Researcher: A lone cysteine sits on a helix in this site, among leucines and alanines, near an acidic loop and strand. The target is osmotically-inducible protein OsmY from an unclassified Dyella, possibly just one domain: MKPSQRGPRDEPGDPAGHAGEQGPRRAQPDDEDILHTICERLAGDADVDASEIDVSVRDGRVLLAGMVPSRQTRRDAEAIAESARGVHEVENRLKVESEDTPPF

The starting binder is an antibody Fv, numbered sequentially along each chain: VH: EVQLVESGPGLVQPSQSLSITCTVSGFYVMAYRLHWVRQSPGKGLEWLGVILQFGKTRYNAAFISRLSITKDNSKSQVFFKMNSLQPNDTAVYYCDRQEAPFAPSDYWGQGTLVTVSA VL: DVLMTQSPLSLPVSLGDQASISCRSSQTLLDDDGDNLLEWYLQKPGQSPKLLIYKASNLEYGVPDRFSGSGSGTDFTLKISRVEAEDLGVYYCFQTLSRIHTFGGGTKLEIK

A model of the two together, with the target as the first chain:
Amino acid sequence: MKPSQRGPRDEPGDPAGHAGEQGPRRAQPDDEDILHTICERLAGDADVDASEIDVSVRDGRVLLAGMVPSRQTRRDAEAIAESARGVHEVENRLKVESEDTPPF
Amino acid sequence: EVQLVESGPGLVQPSQSLSITCTVSGFYVMAYRLHWVRQSPGKGLEWLGVILQFGKTRYNAAFISRLSITKDNSKSQVFFKMNSLQPNDTAVYYCDRQEAPFAPSDYWGQGTLVTVSA
Amino acid sequence: DVLMTQSPLSLPVSLGDQASISCRSSQTLLDDDGDNLLEWYLQKPGQSPKLLIYKASNLEYGVPDRFSGSGSGTDFTLKISRVEAEDLGVYYCFQTLSRIHTFGGGTKLEIK
């Protein structure tokens, strides 16, 4: 369970080491940039039906929720999320329609 | 920094269509769910619908036959269209942003008043 | 659809009074994770709604601690321990368990 984070966003503490593009470190993507990247990649992948996927990111941890049509799509969505720079954990809560849909 | 601004026609005649644009700034539209809510004197707040991150929509059953929500991610705009307006559709219309699938909405527009003449 | 019933519809108070507002849903609001997906909003005249409480009992950032939420399943309560002038307005409960979200009918908190 994750409570919603509301109110002003705290600035992360960034290391101050840099020297142009050739410095020892580049700034890490913040959660908004990570989220945008994952959403763009999911929307742009011809083989992934993302229409029922919900994505959220906090502190580099990605949550995938919602429904997908197959186990393959579930795995592909996770792989896309894992590929984004700055992600260090993906929690995959996607359900597969063929397995999780009530029989009614 | 995060803002949502509703822009609508103000006055609408009965049976006409209503179009409202929610223009956002300070965040990527494709990364969030955007909801529409209205407030009328007779019914208070009513949830109308939502557009999900990838374009799927869900609508209040009372409005589904005449409501369409779309968006243009590149323009940072969400579009609300409702057909066949009647005087009891007079209300202030809001768009709001849902931060995450399990979170409440965190930012609301200031609303736009739509009056349907009698 | 999930029907949300609030009571009272109007709640006249004196400043400093306690206030209690009830919300009942036609079906349980508990999700699979054990969270009650019930929110409380305050709307003051001319303003957009402001979130007070989420998941039935969690106080939103910046909301004074004289507000508290309680309840589970189908019955929920918002309490204000000492009403102040800034608390006047219309209070709404809101469920998000269903894909089709629903507001309660509202409770107007007003001066006697």

Modeller: Every structure and binding outcome here is computed, not measured. Each design is built on the best so far, the reference, and compared with it.

Researcher: Take heavy-chain tyrosine in place of Phe27 and aspartate in place of Phe54, with light-chain serine in place of Tyr61. Phe27 grazes target Glu32, and Tyr61 has no steady contact. Phe54, in CDR-H2, nestles among target Cys39, Leu42, Ala43, Ala50 and Ile53. Would these mutations strengthen the grip?

Modeller: No, the predicted grip is far weaker, and no reliable complex emerges. Burying a charge in that hydrophobic pocket is probably costly, though three mutations share the result.

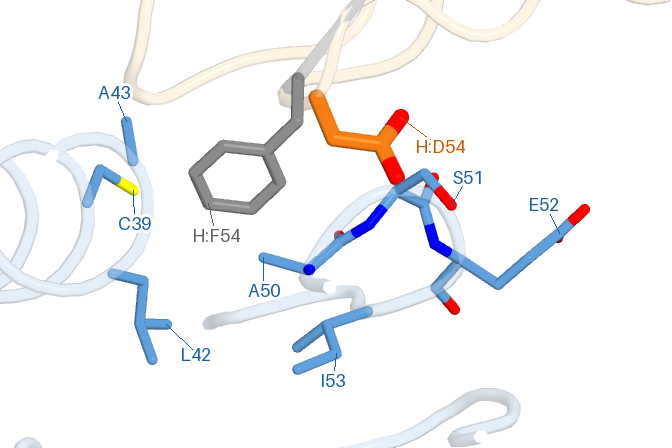
Aspartate in place of heavy-chain Phe54 near target Cys39, Leu42 and Ile53, with the old side chain gray, the new orange and target residues blue. Only one of the repeated predictions is pictured each time, with dashes for its possible hydrogen bonds; a bond that most other predictions lack is treated as absent in the text.

Researcher: Next come heavy-chain lysine in place of Tyr28 and valine in place of Leu52, with light-chain tyrosine in place of Glu60. Tyr28, in CDR-H1, lies against target Glu32 and His36, with a backbone hydrogen bond to Glu32. Leu52 brushes target Ser51; Glu60 makes no lasting contact. Improvement or liability?

Modeller: A severe predicted liability, with no dependable placement. Lysine may cover the helix less well than a ring, but its effect isn't isolated.

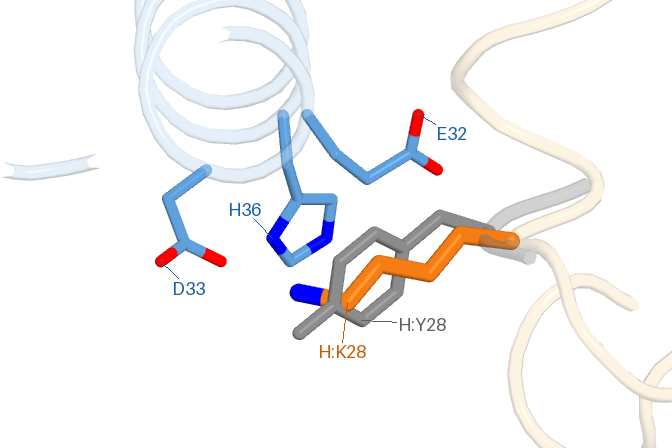
Lysine in place of heavy-chain Tyr28, near target Glu32 and His36.

Researcher: Heavy-chain Arg33, in CDR-H1, forms a salt bridge with target Asp54, while heavy-chain Phe54 occupies the pocket. Describe binding with tyrosine in place of Arg33 and valine in place of Phe54.

Modeller: It is modelled as far weaker than the reference, with an uncertain pose. Losing the charge pair, the ring or both could be responsible.

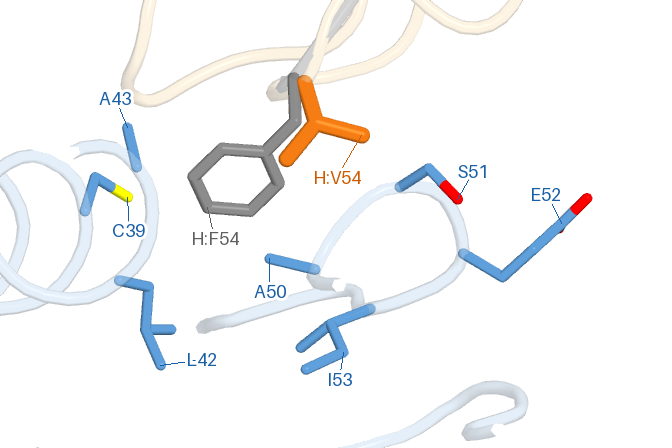
Valine in place of heavy-chain Phe54, near target Cys39, Leu42 and Ile53.

Researcher: Heavy-chain Phe102, in CDR-H3, rests on the target's strand residues Leu63 and Ala65. Would glycine in place of Phe102 be expected to raise or lower binding?

Modeller: Raise it, most likely, and this becomes the reference. Glycine makes no steady contact, so it doesn't explain the gain directly. The binder repositions, and less bulk or more loop flexibility may let it settle better.

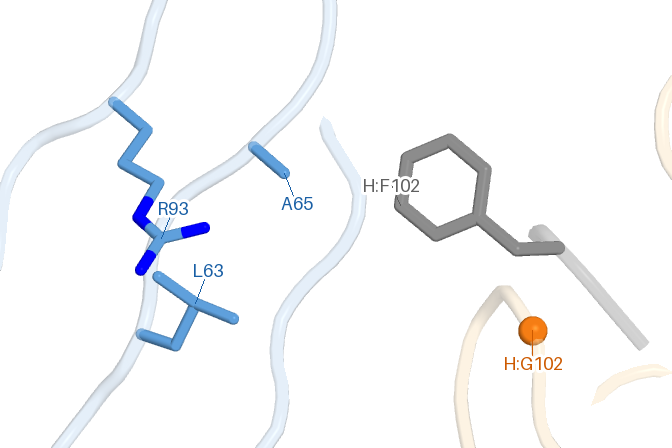
Glycine in place of heavy-chain Phe102, near target Leu63 and Ala65.

Researcher: In the same loop, heavy-chain Ala100 just reaches target Ser56. Say whether asparagine in place of Ala100 hurts or helps.

Modeller: It hurts predicted binding badly. Asparagine presses against Ser56, the binder moves, and heavy-chain Arg33 loses a hydrogen bond it makes in the reference to the target's Val55 backbone. In these surroundings, the larger side chain may displace the binder.

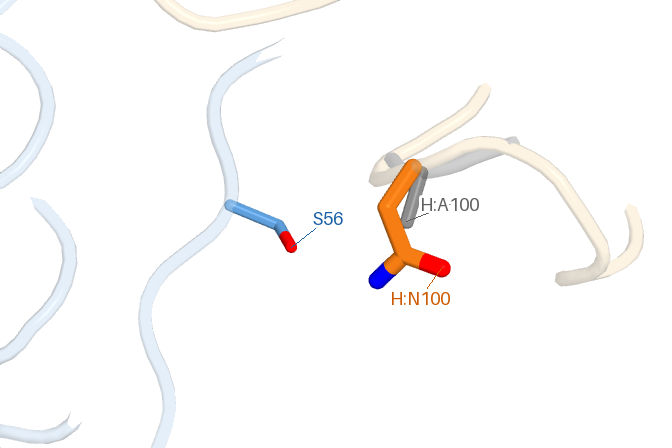
Asparagine in place of heavy-chain Ala100, beside target Ser56.

Researcher: Heavy-chain Phe54 now touches target Val55 along with the rest of its pocket. Does serine in place of Phe54 raise binding?

Modeller: It doesn't; predicted binding falls steeply, leaving no trustworthy pose. This single mutation suggests that a small polar group cannot replace the ring's hydrophobic surface.

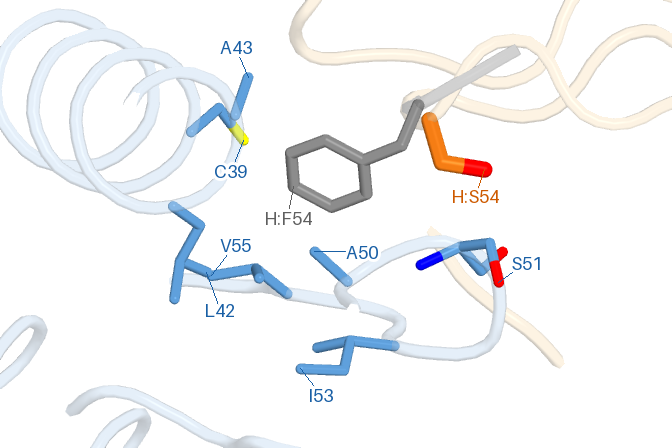
Serine in place of heavy-chain Phe54, near target Cys39, Leu42 and Val55.

Researcher: Heavy-chain Arg33 holds both target Asp54 and the Val55 backbone. Would tyrosine in place of Arg33, alone, strengthen the grip?

Modeller: No, it weakens the modelled grip. The binder shifts, and tyrosine leans on Asp54 and hydrogen-bonds to it, without the salt bridge or backbone bond. A rigid ring may fit here less easily than a flexible side chain.

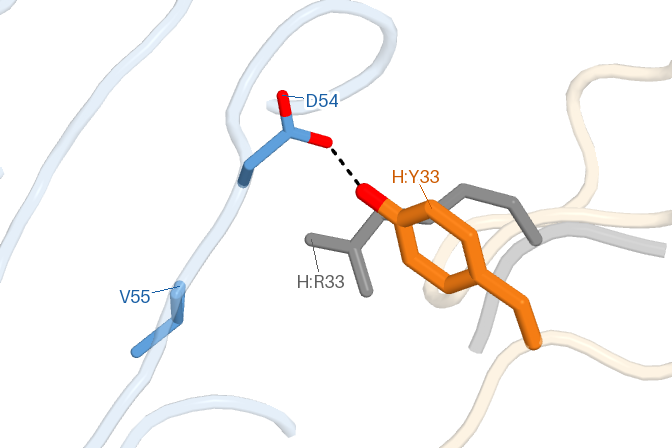
Tyrosine in place of heavy-chain Arg33, near target Asp54 and Val55.

Researcher: Heavy-chain Gln53, in CDR-H2, hydrogen-bonds to the target's Val55 backbone. Does lysine in place of Gln53 improve binding, or is it a liability?

Modeller: It's a major predicted liability, and the binder finds no convincing position. Glutamine's neutral amide can both donate and accept hydrogen bonds at a strand edge. Lysine only donates, and its charge may be unwelcome beside the pocket.

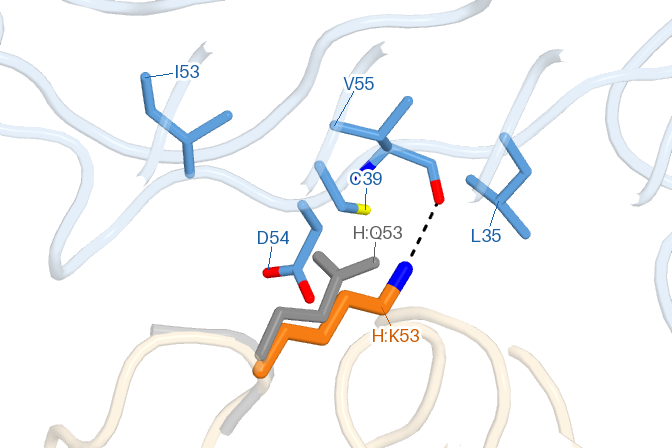
Lysine in place of heavy-chain Gln53, near target Ile53, Asp54 and Val55.

Researcher: Combine tyrosine in place of heavy-chain Arg33, the partner of target Asp54 and Val55, with light-chain threonine in place of Tyr61 and valine in place of Arg99. Tyr61 has no steady contact; Arg99, in CDR-L3, touches target Phe104. How does this design bind?

Modeller: Far more weakly than the reference, by prediction. In an altered pose, the tyrosine hydrogen-bonds to Asp54, and neither new light-chain residue holds the target. The drop exceeds that for tyrosine alone, so the light-chain pair probably adds to it.

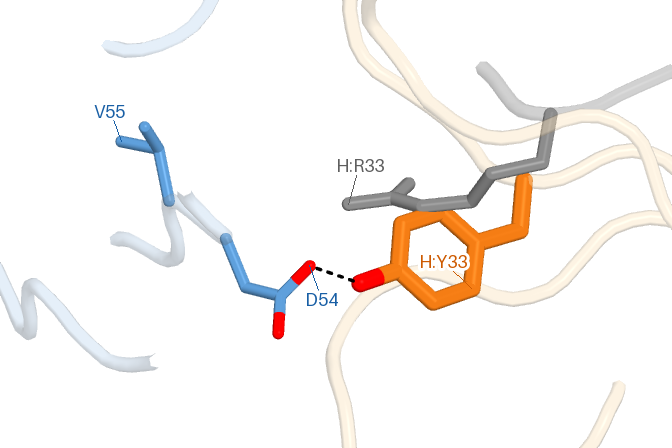
Tyrosine in place of heavy-chain Arg33, with target Asp54 and Val55.

Researcher: Consider heavy-chain tryptophan in place of Gln53, which bonds to the target's Val55 backbone, and valine in place of Pro101, which rests against target Asp54. Would they be expected to raise or lower binding?

Modeller: Lower it sharply, most likely, with no credible complex. Tryptophan may crowd the strand edge, and losing proline may loosen CDR-H3; the two can't be separated.

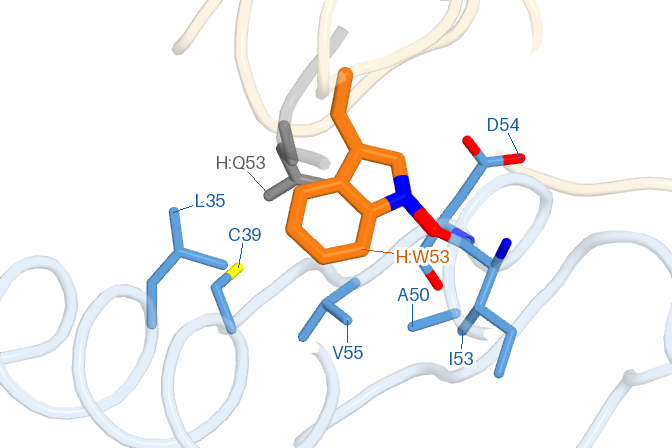
Tryptophan in place of heavy-chain Gln53, near target Leu35, Cys39 and Val55.

Researcher: Take heavy-chain serine in place of Tyr28, which covers target Glu32 and His36, and methionine in place of Glu99, which lacks a steady partner. Do they hurt or help?

Modeller: They hurt greatly in the prediction. Serine only skims His36, and methionine finds no partner. The binder moves, gaining contacts with target Leu35, Asp54 and Ser56, but heavy-chain Arg33 and Phe54 both lose target Val55. Reduced helix coverage is a plausible contributor.

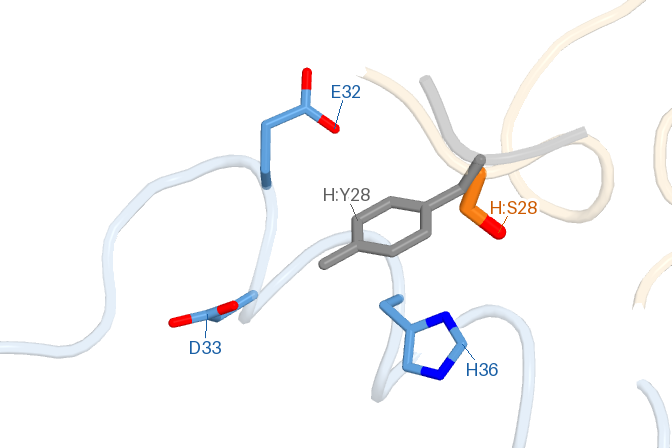
Serine in place of heavy-chain Tyr28, near target Glu32 and His36.

Researcher: Heavy-chain Arg33 pairs with target Asp54 and the Val55 backbone, while heavy-chain Arg58, in CDR-H2, forms a salt bridge with target Glu52. Say whether leucine in place of Arg33 with tyrosine in place of Arg58 raises binding.

Modeller: It does, as computed, and both carry forward. Leucine hardly meets Asp54, while tyrosine lies against Glu52 and hydrogen-bonds to it. With the binder reseated, heavy-chain Tyr32 reaches target Leu35, and heavy-chain Pro101 reaches target Ser56 and Leu63. Better packing may outweigh the two lost salt bridges, though neither mutation earns the credit alone.

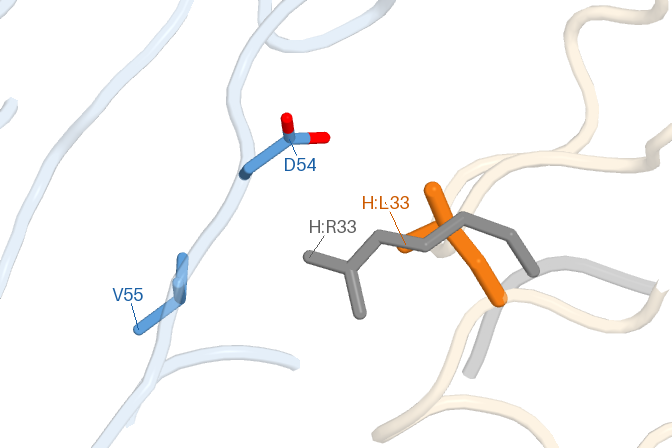
Leucine in place of heavy-chain Arg33, near target Asp54 and Val55.

Researcher: Now take heavy-chain glycine in place of Ala31, arginine in place of Leu33 and asparagine in place of Ala100. Ala31 sits against target Leu35; Leu33 and Ala100 lightly touch target Asp54 and Ser56, respectively. Would these strengthen the grip?

Modeller: Yes, predicted binding strengthens, making this the reference. Glycine grazes target Leu35 and Val55, arginine restores the Asp54 salt bridge, and asparagine meets target Asp54 and Ala65. Heavy-chain Leu52, Gln53 and Glu99 gain contacts with target Glu52, Asp54 and Ser56, respectively, while heavy-chain Met30 and Tyr32 release target Glu40 and Glu32. Asparagine was unfavorable earlier, so the changed pose may accommodate it, or its companions may offset its cost.

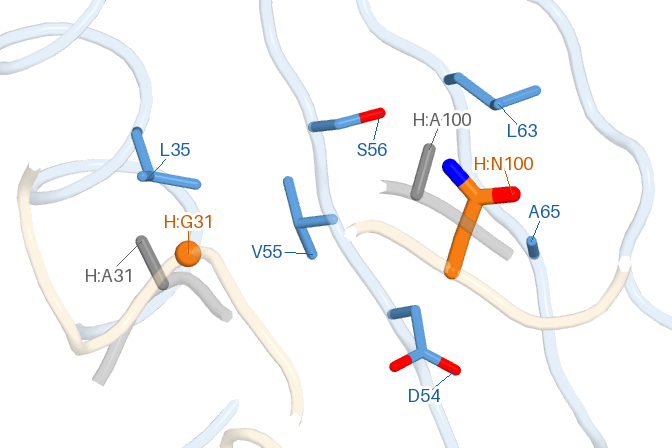
Heavy-chain asparagine in place of Ala100 and glycine in place of Ala31, near target Leu35, Asp54 and Ala65.

Researcher: Heavy-chain Tyr28 now spans target Glu32, Leu35 and His36, hydrogen-bonding to the histidine, and heavy-chain Phe54 still fills the pocket. Are glutamine in place of Tyr28 and valine in place of Phe54 an improvement or a liability?

Modeller: A heavy predicted liability, with no well-defined complex. Both rings leave the helix together, and either loss might account for it.

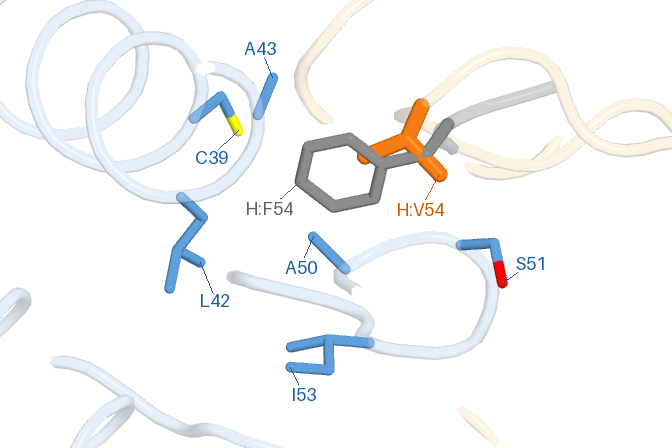
Valine in place of heavy-chain Phe54, near target Cys39, Ala43 and Ile53.

Researcher: Describe binding with only valine in place of heavy-chain Phe54, the ring between target Cys39, Leu42, Ala43, Ala50 and Ile53.

Modeller: It is expected to bind far more weakly than the reference. The binder shifts, and valine merely brushes target Ala50 and Ser51. Being hydrophobic seems insufficient without the size to fill the pocket.

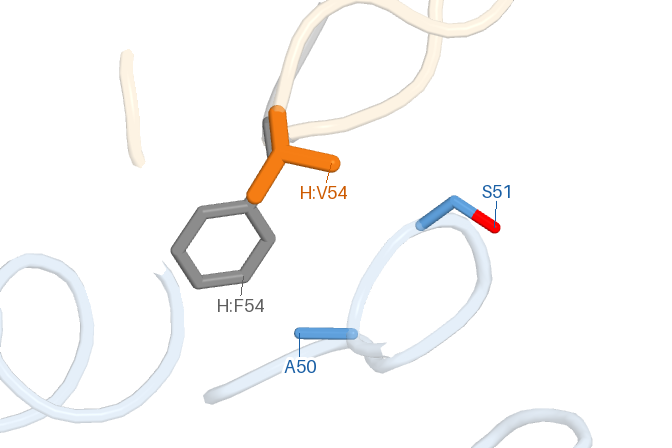
Valine in place of heavy-chain Phe54, beside target Ala50 and Ser51.

Researcher: Heavy-chain Tyr58 lies against target Glu52 and hydrogen-bonds to it; light-chain Arg99 now forms salt bridges with target Glu52 and Glu97. Would phenylalanine in place of Tyr58 with asparagine in place of Arg99 raise or lower binding?

Modeller: Neither; predicted binding is about unchanged, so the reference stays. Both new residues only graze Glu52. As the binder adjusts, light-chain Asp33 loses its salt bridge to target Lys95, and CDR-H3 releases target Ala65 and Gly66. New hydrogen bonds, from heavy-chain Tyr32 to target Glu32 and heavy-chain Asn100 to target Ser56, may compensate.

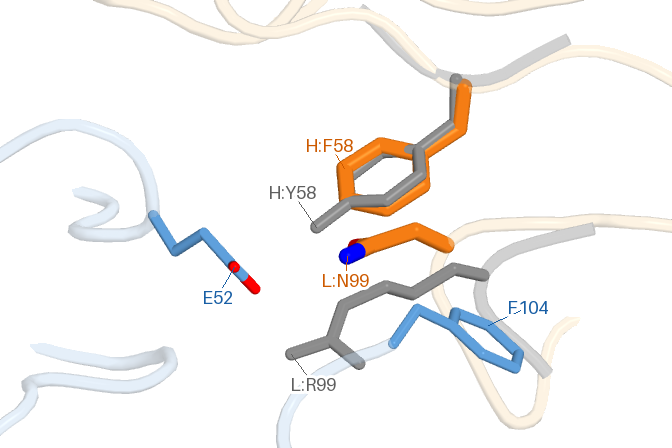
Phenylalanine in place of heavy-chain Tyr58 and asparagine in place of light-chain Arg99, near target Glu52 and Phe104.

Researcher: Which design is best overall?

Modeller: The one with heavy-chain Gly31, Tyr58, Asn100 and Gly102, and Arg33 restored. Its interface is confidently modelled, and its predicted binding is far better than at the start: VH: EVQLVESGPGLVQPSQSLSITCTVSGFYVMGYRLHWVRQSPGKGLEWLGVILQFGKTYYNAAFISRLSITKDNSKSQVFFKMNSLQPNDTAVYYCDRQENPGAPSDYWGQGTLVTVSA VL: DVLMTQSPLSLPVSLGDQASISCRSSQTLLDDDGDNLLEWYLQKPGQSPKLLIYKASNLEYGVPDRFSGSGSGTDFTLKISRVEAEDLGVYYCFQTLSRIHTFGGGTKLEIK

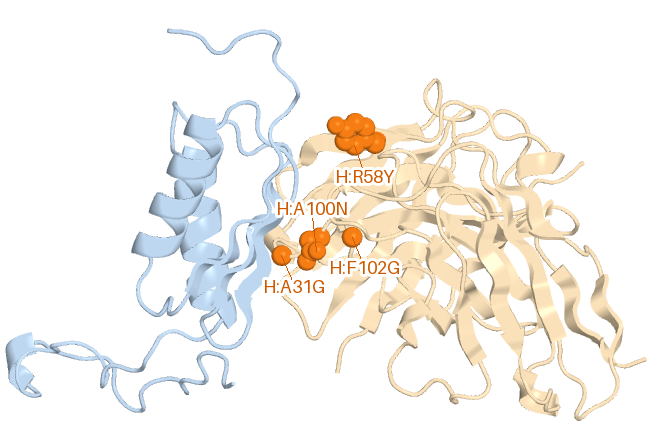
The final complex, target pale blue and binder pale orange, with side chains that differ from the start as orange spheres.

Researcher: What does this target want from a binder?

Modeller: The predictions most clearly favor a large hydrophobic ring at heavy-chain 54, filling the pocket beside target Cys39, and a neutral amide at heavy-chain 53 for the target's Val55 backbone. Tyrosine at heavy-chain 28 appears to suit the helix, though it is never changed alone.

Around them, the best design pairs target Asp54 with heavy-chain Arg33, and target Glu52 with heavy-chain Lys56 and Tyr58 and light-chain Arg99. Several of these polar contacts look exchangeable when other contacts compensate. In CDR-H3, glycine is favored over phenylalanine at 102, while asparagine at 100 succeeds only alongside other mutations.

On the heavy chain, the predictions argue against small or acidic residues at 54, lysine at 53 and tyrosine at 33.